# Shaping a nanobody against a KOW domain-containing protein

The target is a KOW domain-containing protein from Halalkalibacter.

Target sequence: MSDVAEKPEINIQIDDRVEVTKGEYKGEKATVINVYNNTIAVNFDAITQQDGSNLRTVVKHDSYKKITG

Starting nanobody, numbered sequentially along its chain: QVQLVESGGGLVQSGDSLRLSCTASGRTSDIAIMGWYRQAPGKRRELVADIVGNYPPQYADSVKGRFTISRDNTKDTVYLQMNSLKPEDTAVYYCNAKDDLYADQYWGKGTQVTVSS

Computed backbone of the complex, before any changes:
């Protein structure tokens, strides 16, 4: 019996905090703003666009880890 | 494998309103984020607004209170209602989508908005 196998990469919720672990945004922290089958949508803390808004993009489930703060 | 088509641009006067539409086709069930960007001559492309699920939309500071992004959930269409237009809003407005399946992004060809004083 292995209950651990039922907790795949989609065990994540809106407003959770994550750190990106792969790709061009590796090391950046973000807030989860939506959850999809293959990705999460995130709002980055420190990546701002030219207009001053924070970047929103998608991150694959293998490319982030949950964090506190 | 998503195509975006913008419409609704034009030449208007300062203080006028316009409503832009962007309709997605193709694998639209995989779209995660939709938004509007704009590029004025000699400037870099900048966010105007984006919308993600039921999360509150975000707006560039320069358009807050004047522009509203919305979407039609049944048609994979987003709108940009632009009120109190100013000459500095003159730009090509581009629709953008980011997909869930491959985490790719897609751009429309843009629609020109010109605001004369």
């Amino acid at each position: 019996m292995s209950d651990v196998a039922e907790k795949p990469e989609i065990n994540i919720q809106i407003d959770d905090r994550v750190e990106v672990t792969k790709g061009e945004y590796k090391g950046e922290k973000a807030t989860v703003i939506n959850v999809y089958n293959n990705t999460i949508a995130v709002n980055f803390d420190a990546i701002t666009q030219q207009d001053g808004s924070n970047l929103r993009t998608v991150v694959k489930h293998d490319s982030y880890k949950k964090i506190t703060g | 494998q998503v195509q975006l088509v913008e419409s609704g641009g034009g030449l208007v006067q300062s203080g006028d309103s316009l409503r832009l539409s962007c309709t997605a086709s193709g694998r639209t069930s995989d779209i995660a984020i939709m938004g509007w960007y704009r590029q004025a001559p000699g400037k870099r492309r900048e966010l105007v607004a984006d919308i993600v699920g039921n999360y509150p939309p975000q707006y560039a500071d320069s358009v807050k209170g004047r522009f509203t992004i919305s979407r039609d959930n049944t048609k994979d269409t987003v709108y940009l209602q632009m009120n109190s237009l100013k000459p500095e809003d003159t730009a090509v407005y581009y629709c953008n989508a980011k997909d869930d399946l491959y985490a790719d992004q897609y751009w429309g060809k843009g629609t020109q908005v010109t605001v004369s004083s």

All structures here are computed, and each outcome reflects a prediction about the interface rather than a measured affinity.

## CDR3 and the tip of CDR2

The first candidate combines Pro56Asp, Asp99Thr and Asp100Tyr, and scores far below the starting nanobody. In CDR3, Asp100 hydrogen bonds to both the backbone and side chains of target Asn38 and Thr39. Tyrosine still rests against target Tyr36, but the network shrinks to a bond from its own backbone to Thr39. That loss plausibly outweighs a new salt bridge from CDR2 Asp56 to target Arg56, though the mutations cannot be judged separately.

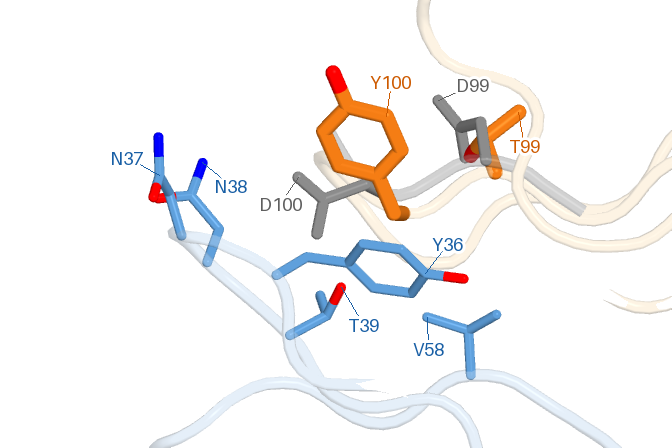
Asp100Tyr and Asp99Thr near target Tyr36, Asn38 and Thr39, with old side chains gray, new ones orange and target residues blue. Each close-up shows one of several predicted models, with close polar atoms joined by dashes; a bond that most other predictions lack is treated as absent in the text.

Together, Pro56Leu, Leu101Ile and Ala103Gly are predicted to be strongly deleterious. In the parent sequence, the Pro56 backbone bonds to target Arg56, Leu101 grazes target Asn38, and Ala103 leans on target Lys60. The variant cannot be placed reliably on the target, so the cause stays open.

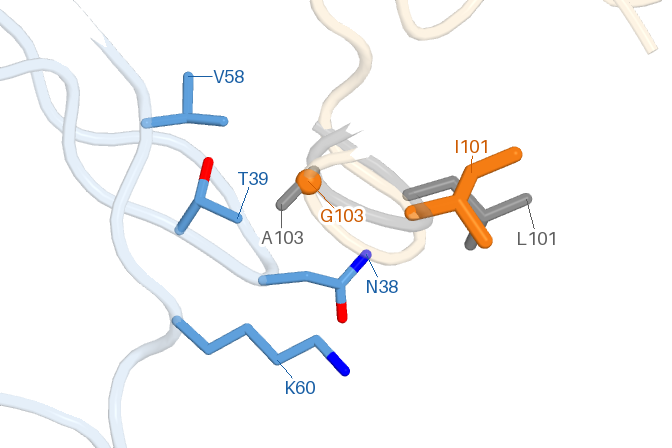
Ala103Gly and Leu101Ile beside target Asn38 and Lys60.

## CDR2 and its polar side chains

Tyr55Phe alone scores below the parent sequence. This CDR2 tyrosine lies against target Ile14 and Ile33 and hydrogen bonds to target Asp15. Phenylalanine keeps only the Ile33 contact, suggesting that in this version of the loop the hydroxyl helps anchor the ring.

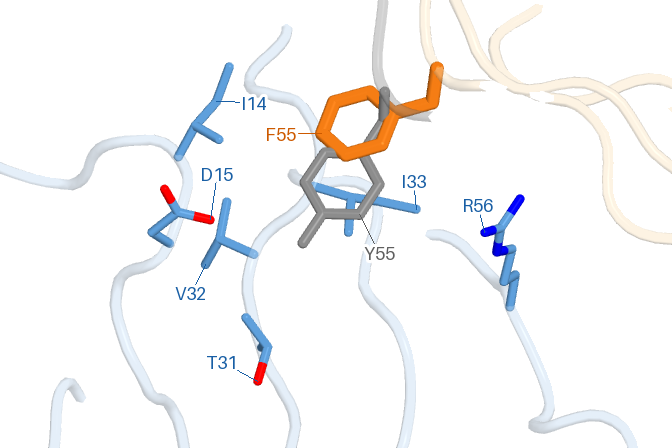
Tyr55Phe with target Ile14, Asp15 and Ile33.

Gln58Leu is predicted to be neutral and is not kept. Leucine gives up glutamine's hydrogen bond to the target Asn54 backbone, but stays against target Arg56 and also meets Ser53. Binder Tyr37 meanwhile gains a hydrogen bond to target Gln49, so gains and losses may cancel.

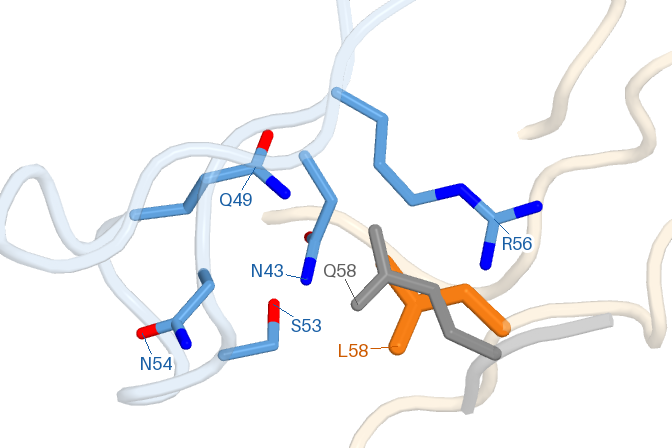
Gln58Leu among target Ser53, Asn54 and Arg56.

## The loops around target Tyr36

With Pro57Lys, Tyr59Arg and Asp100Val, the candidate falls far below the parent sequence and yields no dependable complex. The two original CDR2 residues only brush the target. Position 100 is therefore the natural suspect, since a valine side chain cannot accept aspartate's hydrogen bonds, although the new positive charges could also disturb CDR2.

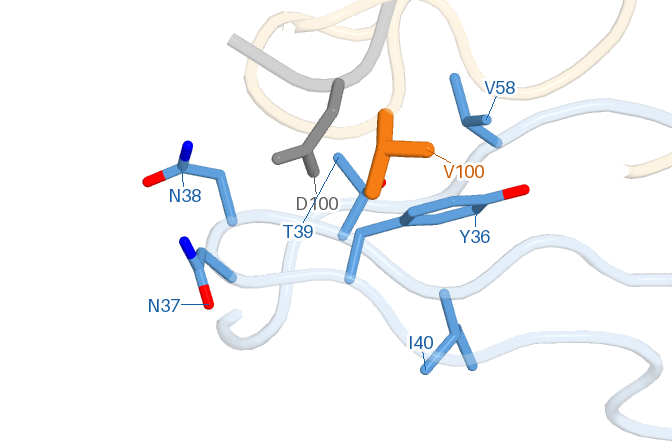
Asp100Val, laid onto the earlier design's pose, near target Tyr36, Asn38 and Thr39.

Ala32Phe, in CDR1, is predicted to be strongly deleterious by itself. Alanine sits against target Tyr36 and hydrogen bonds to it through the backbone. No reliable binding geometry emerges with phenylalanine, probably because so close an approach leaves no room for a ring.

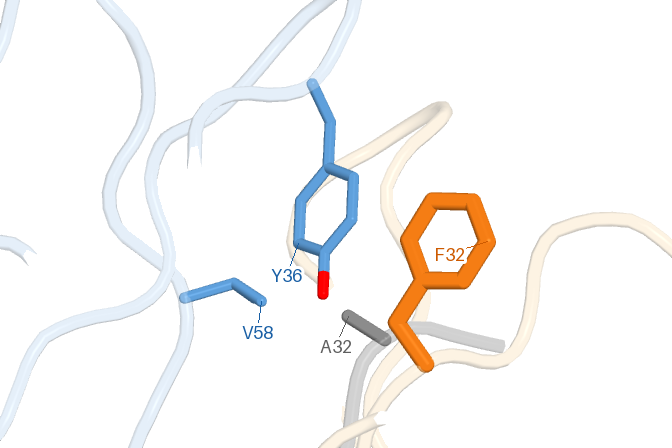
Ala32Phe beside target Tyr36 and Val58.

## The target strand from Arg56 to Val58

Lys98Tyr is predicted to be beneficial, and this candidate becomes the parent sequence. The CDR3 lysine contacts target Thr57, whereas tyrosine covers both Thr57 and Val58. A broad, rigid ring may suit this strand better than a flexible charged chain. Framework Leu47 and Asp61 also gain backbone hydrogen bonds to target Asp51, while Pro56 loses its bond to target Arg56.

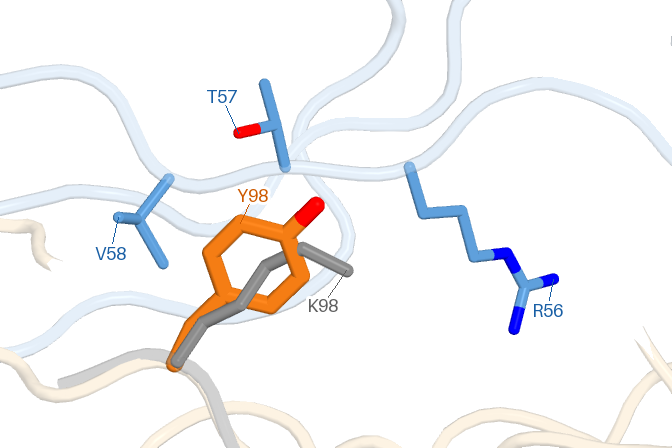
Lys98Tyr with target Arg56, Thr57 and Val58.

Adding Val52Ile, Pro56Ala and Tyr102Asp lifts the design far above the parent sequence, and all three are carried forward. In CDR2, Val52 reaches only target Ile33, but the longer isoleucine also meets target Ala41 and Arg56. Ala56 restores the backbone hydrogen bond to that arginine, while position 102 hardly touches target Lys60 either way. Binder Tyr55 trades its packing against target Ile14 and Ile33 for hydrogen bonds to target Asn34 and the Ile33 backbone. A better seated CDR2 is the likely explanation, though no single mutation can take the credit.

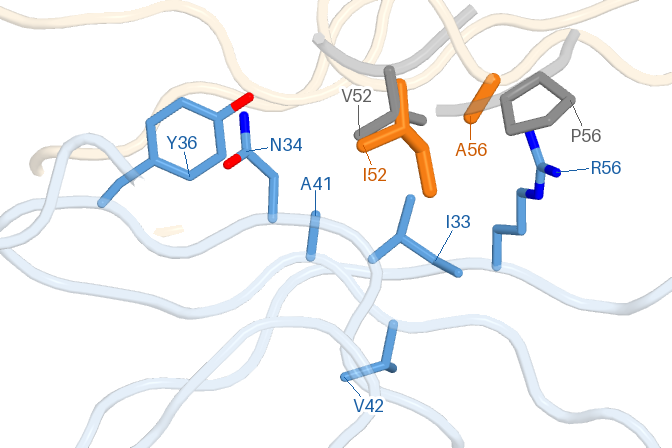
Val52Ile and Pro56Ala with target Ile33, Ala41 and Arg56.

## The flanks of CDR3 and the CDR2 loop

Asp104Ser scores about level with the parent sequence and is left behind. Neither side chain makes a lasting contact with the target, which fits the indifference at this CDR3 position.

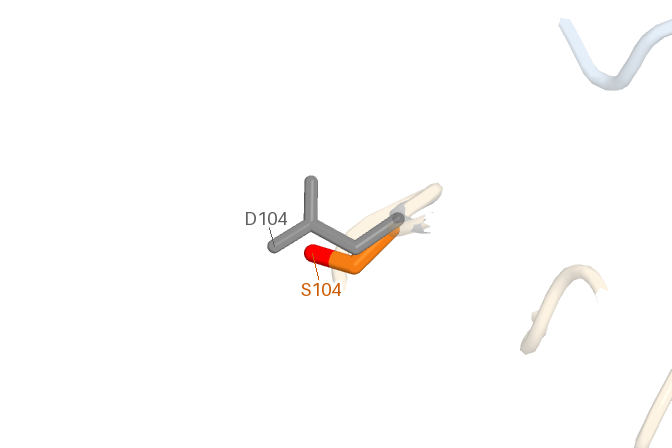
Asp104Ser, with no target residue near enough to be drawn.

The combination of Tyr55Phe, Asp99Val and Gln105Glu is predicted to be beneficial and gives the new parent sequence. Phe55 stays against target Asn34 but loses tyrosine's hydrogen bonds, and neither Val99 nor Glu105 steadily touches the target, so the contacts do not explain the gain. Tyr55Phe was unfavorable alone, but by now the tyrosine has moved from target Asp15 to other partners. Its hydroxyl may matter less here, or the CDR3 mutations may cover the cost.

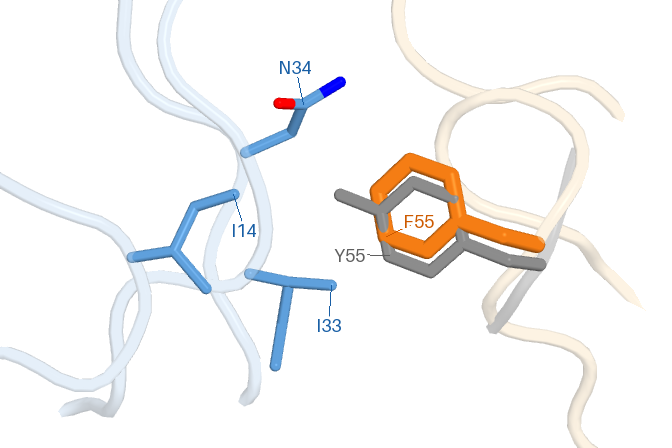
Tyr55Phe near target Ile14, Ile33 and Asn34.

Two reversions, Phe55Tyr and Ala56Pro, come with Leu101Ala and score far below the parent sequence. The ring at 55 shifts from target Asn34 back to Ile14 and Ile33, and proline loses the backbone bond to target Arg56. Position 101 remains marginal to the interface. Proline did make that bond in the starting nanobody, so the trouble may lie in how this loop settles as a whole.

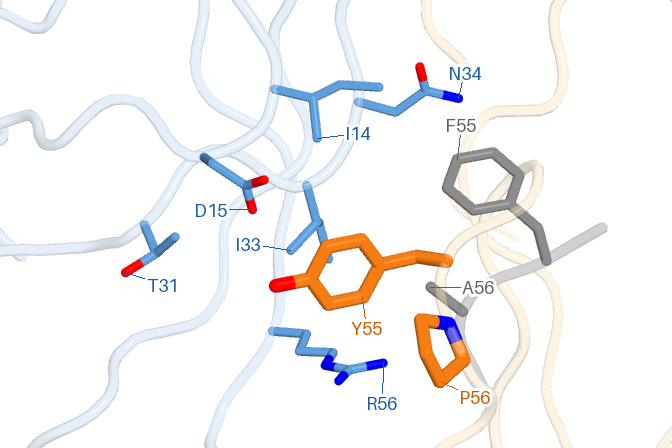
Phe55Tyr and Ala56Pro with target Ile14, Ile33, Asn34 and Arg56.

Ile52Val, Phe55Tyr and Tyr98Lys, all returns to starting residues, are jointly predicted to be strongly deleterious. Valine no longer reaches target Ala41, and Tyr55 only skims the surface. Lys98 keeps contact with both target Thr57 and Val58 this time, so any advantage of tyrosine there presumably lies in the quality of its fit more than its reach.

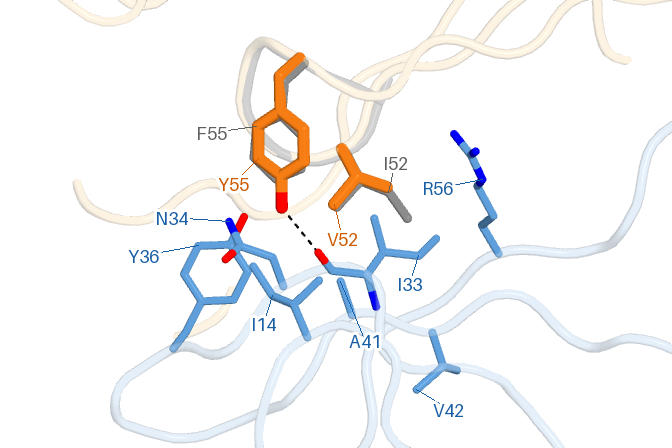
Ile52Val and Phe55Tyr with target Ile33, Asn34, Ala41 and Arg56.

## CDR2 beside target Ser53 and Arg56

Ile51Val comes out neutral in the prediction, and isoleucine stays. Both residues make only glancing contact with target Arg56, so the missing carbon probably contributes little to the interface.

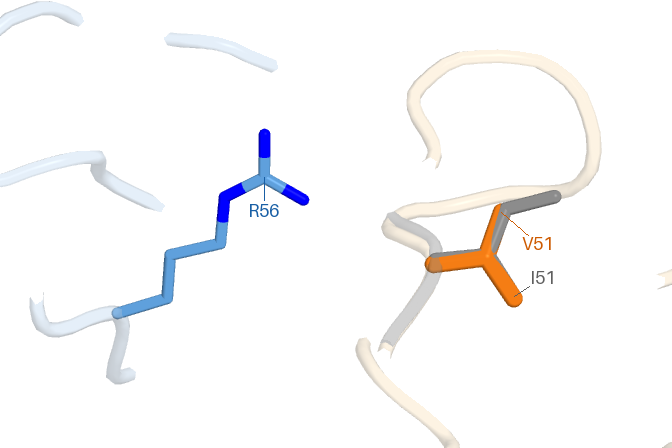
Ile51Val next to target Arg56.

Gln58Ala scores below the parent sequence. Alanine retains contact with target Arg56 but loses both the packing against Ser53 and the hydrogen bond to the Asn54 backbone. Binder Ile33 also parts from target Arg56. Since leucine was tolerated in the starting nanobody without that hydrogen bond, side-chain size may count for more than polarity here.

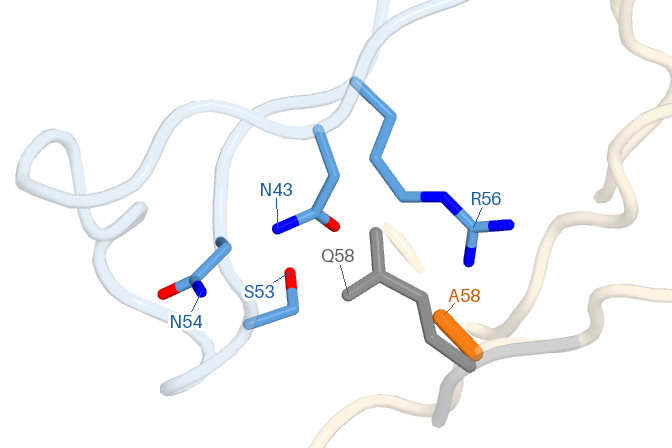
Gln58Ala among target Ser53, Asn54 and Arg56.

## Near target Asn34 and Tyr36

For Gly53Leu, Tyr59Ala and Leu101Val together, the predicted effect is strongly deleterious. Gly53 in CDR2 just grazes target Asn34 and Tyr36. Leucine presses against Asn34 while binder Phe55 loses its contact there, as if the new side chain displaced the ring. Positions 59 and 101 scarcely meet the target before or after, though effects within the nanobody remain possible.

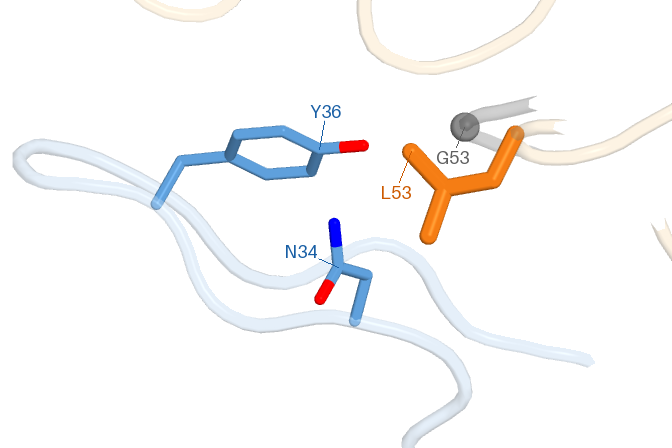
Gly53Leu beside target Asn34 and Tyr36.

A candidate carrying Ala32Phe, Gly53Leu and Ala103Val scores far below the parent sequence, with no trustworthy placement on the target. It enlarges three small residues that face target Tyr36, Asn34 and Lys60, respectively. Ala32Phe was damaging alone and could suffice here, so little can be concluded about the other two.

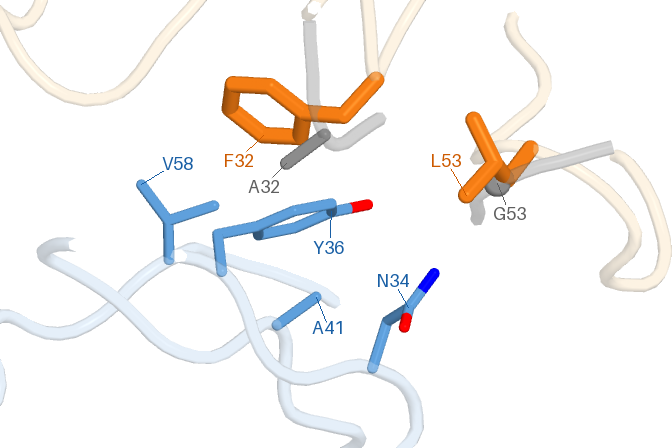
Ala32Phe and Gly53Leu with target Asn34, Tyr36, Ala41 and Val58.

## The whole interface

The best design is the candidate that introduced Tyr55Phe, Asp99Val and Gln105Glu on top of Lys98Tyr, Val52Ile, Pro56Ala and Tyr102Asp. It scores far above the starting nanobody, and its interface is confidently predicted.

Final sequence: QVQLVESGGGLVQSGDSLRLSCTASGRTSDIAIMGWYRQAPGKRRELVADIIGNFAPQYADSVKGRFTISRDNTKDTVYLQMNSLKPEDTAVYYCNAYVDLDADEYWGKGTQVTVSS

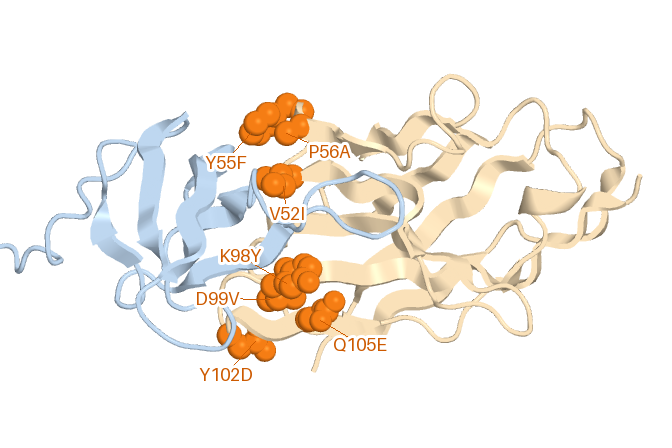
The final complex, with the target pale blue, the binder pale orange and side chains that differ from the start as orange spheres.

The predictions favor a binder that covers the target's strands with hydrophobic and aromatic side chains. Binder Ile33 and Ile52 both lie over target Ala41 and Arg56, and Tyr98, the only individually demonstrated gain, spans target Thr57 and Val58. Target Arg56 is a hub, also taking a salt bridge from binder Asp50, a backbone hydrogen bond from Ala56 and packing from position 58, where a side chain the size of glutamine or leucine appears preferable to alanine.

Around this core, the favored designs keep binder Asp100 bonded to target Asn38 and Thr39, and framework backbone bonded to target Asp51. They carry an aromatic ring at binder position 55, where the value of a hydroxyl seems to depend on the surrounding sequence. The predictions argue most directly against bulk at binder Ala32 and against trimming Gln58 to alanine. Less certainly, because those mutations came in groups, they also discourage replacing Asp100, enlarging Gly53, shortening Ile52 or restoring Pro56.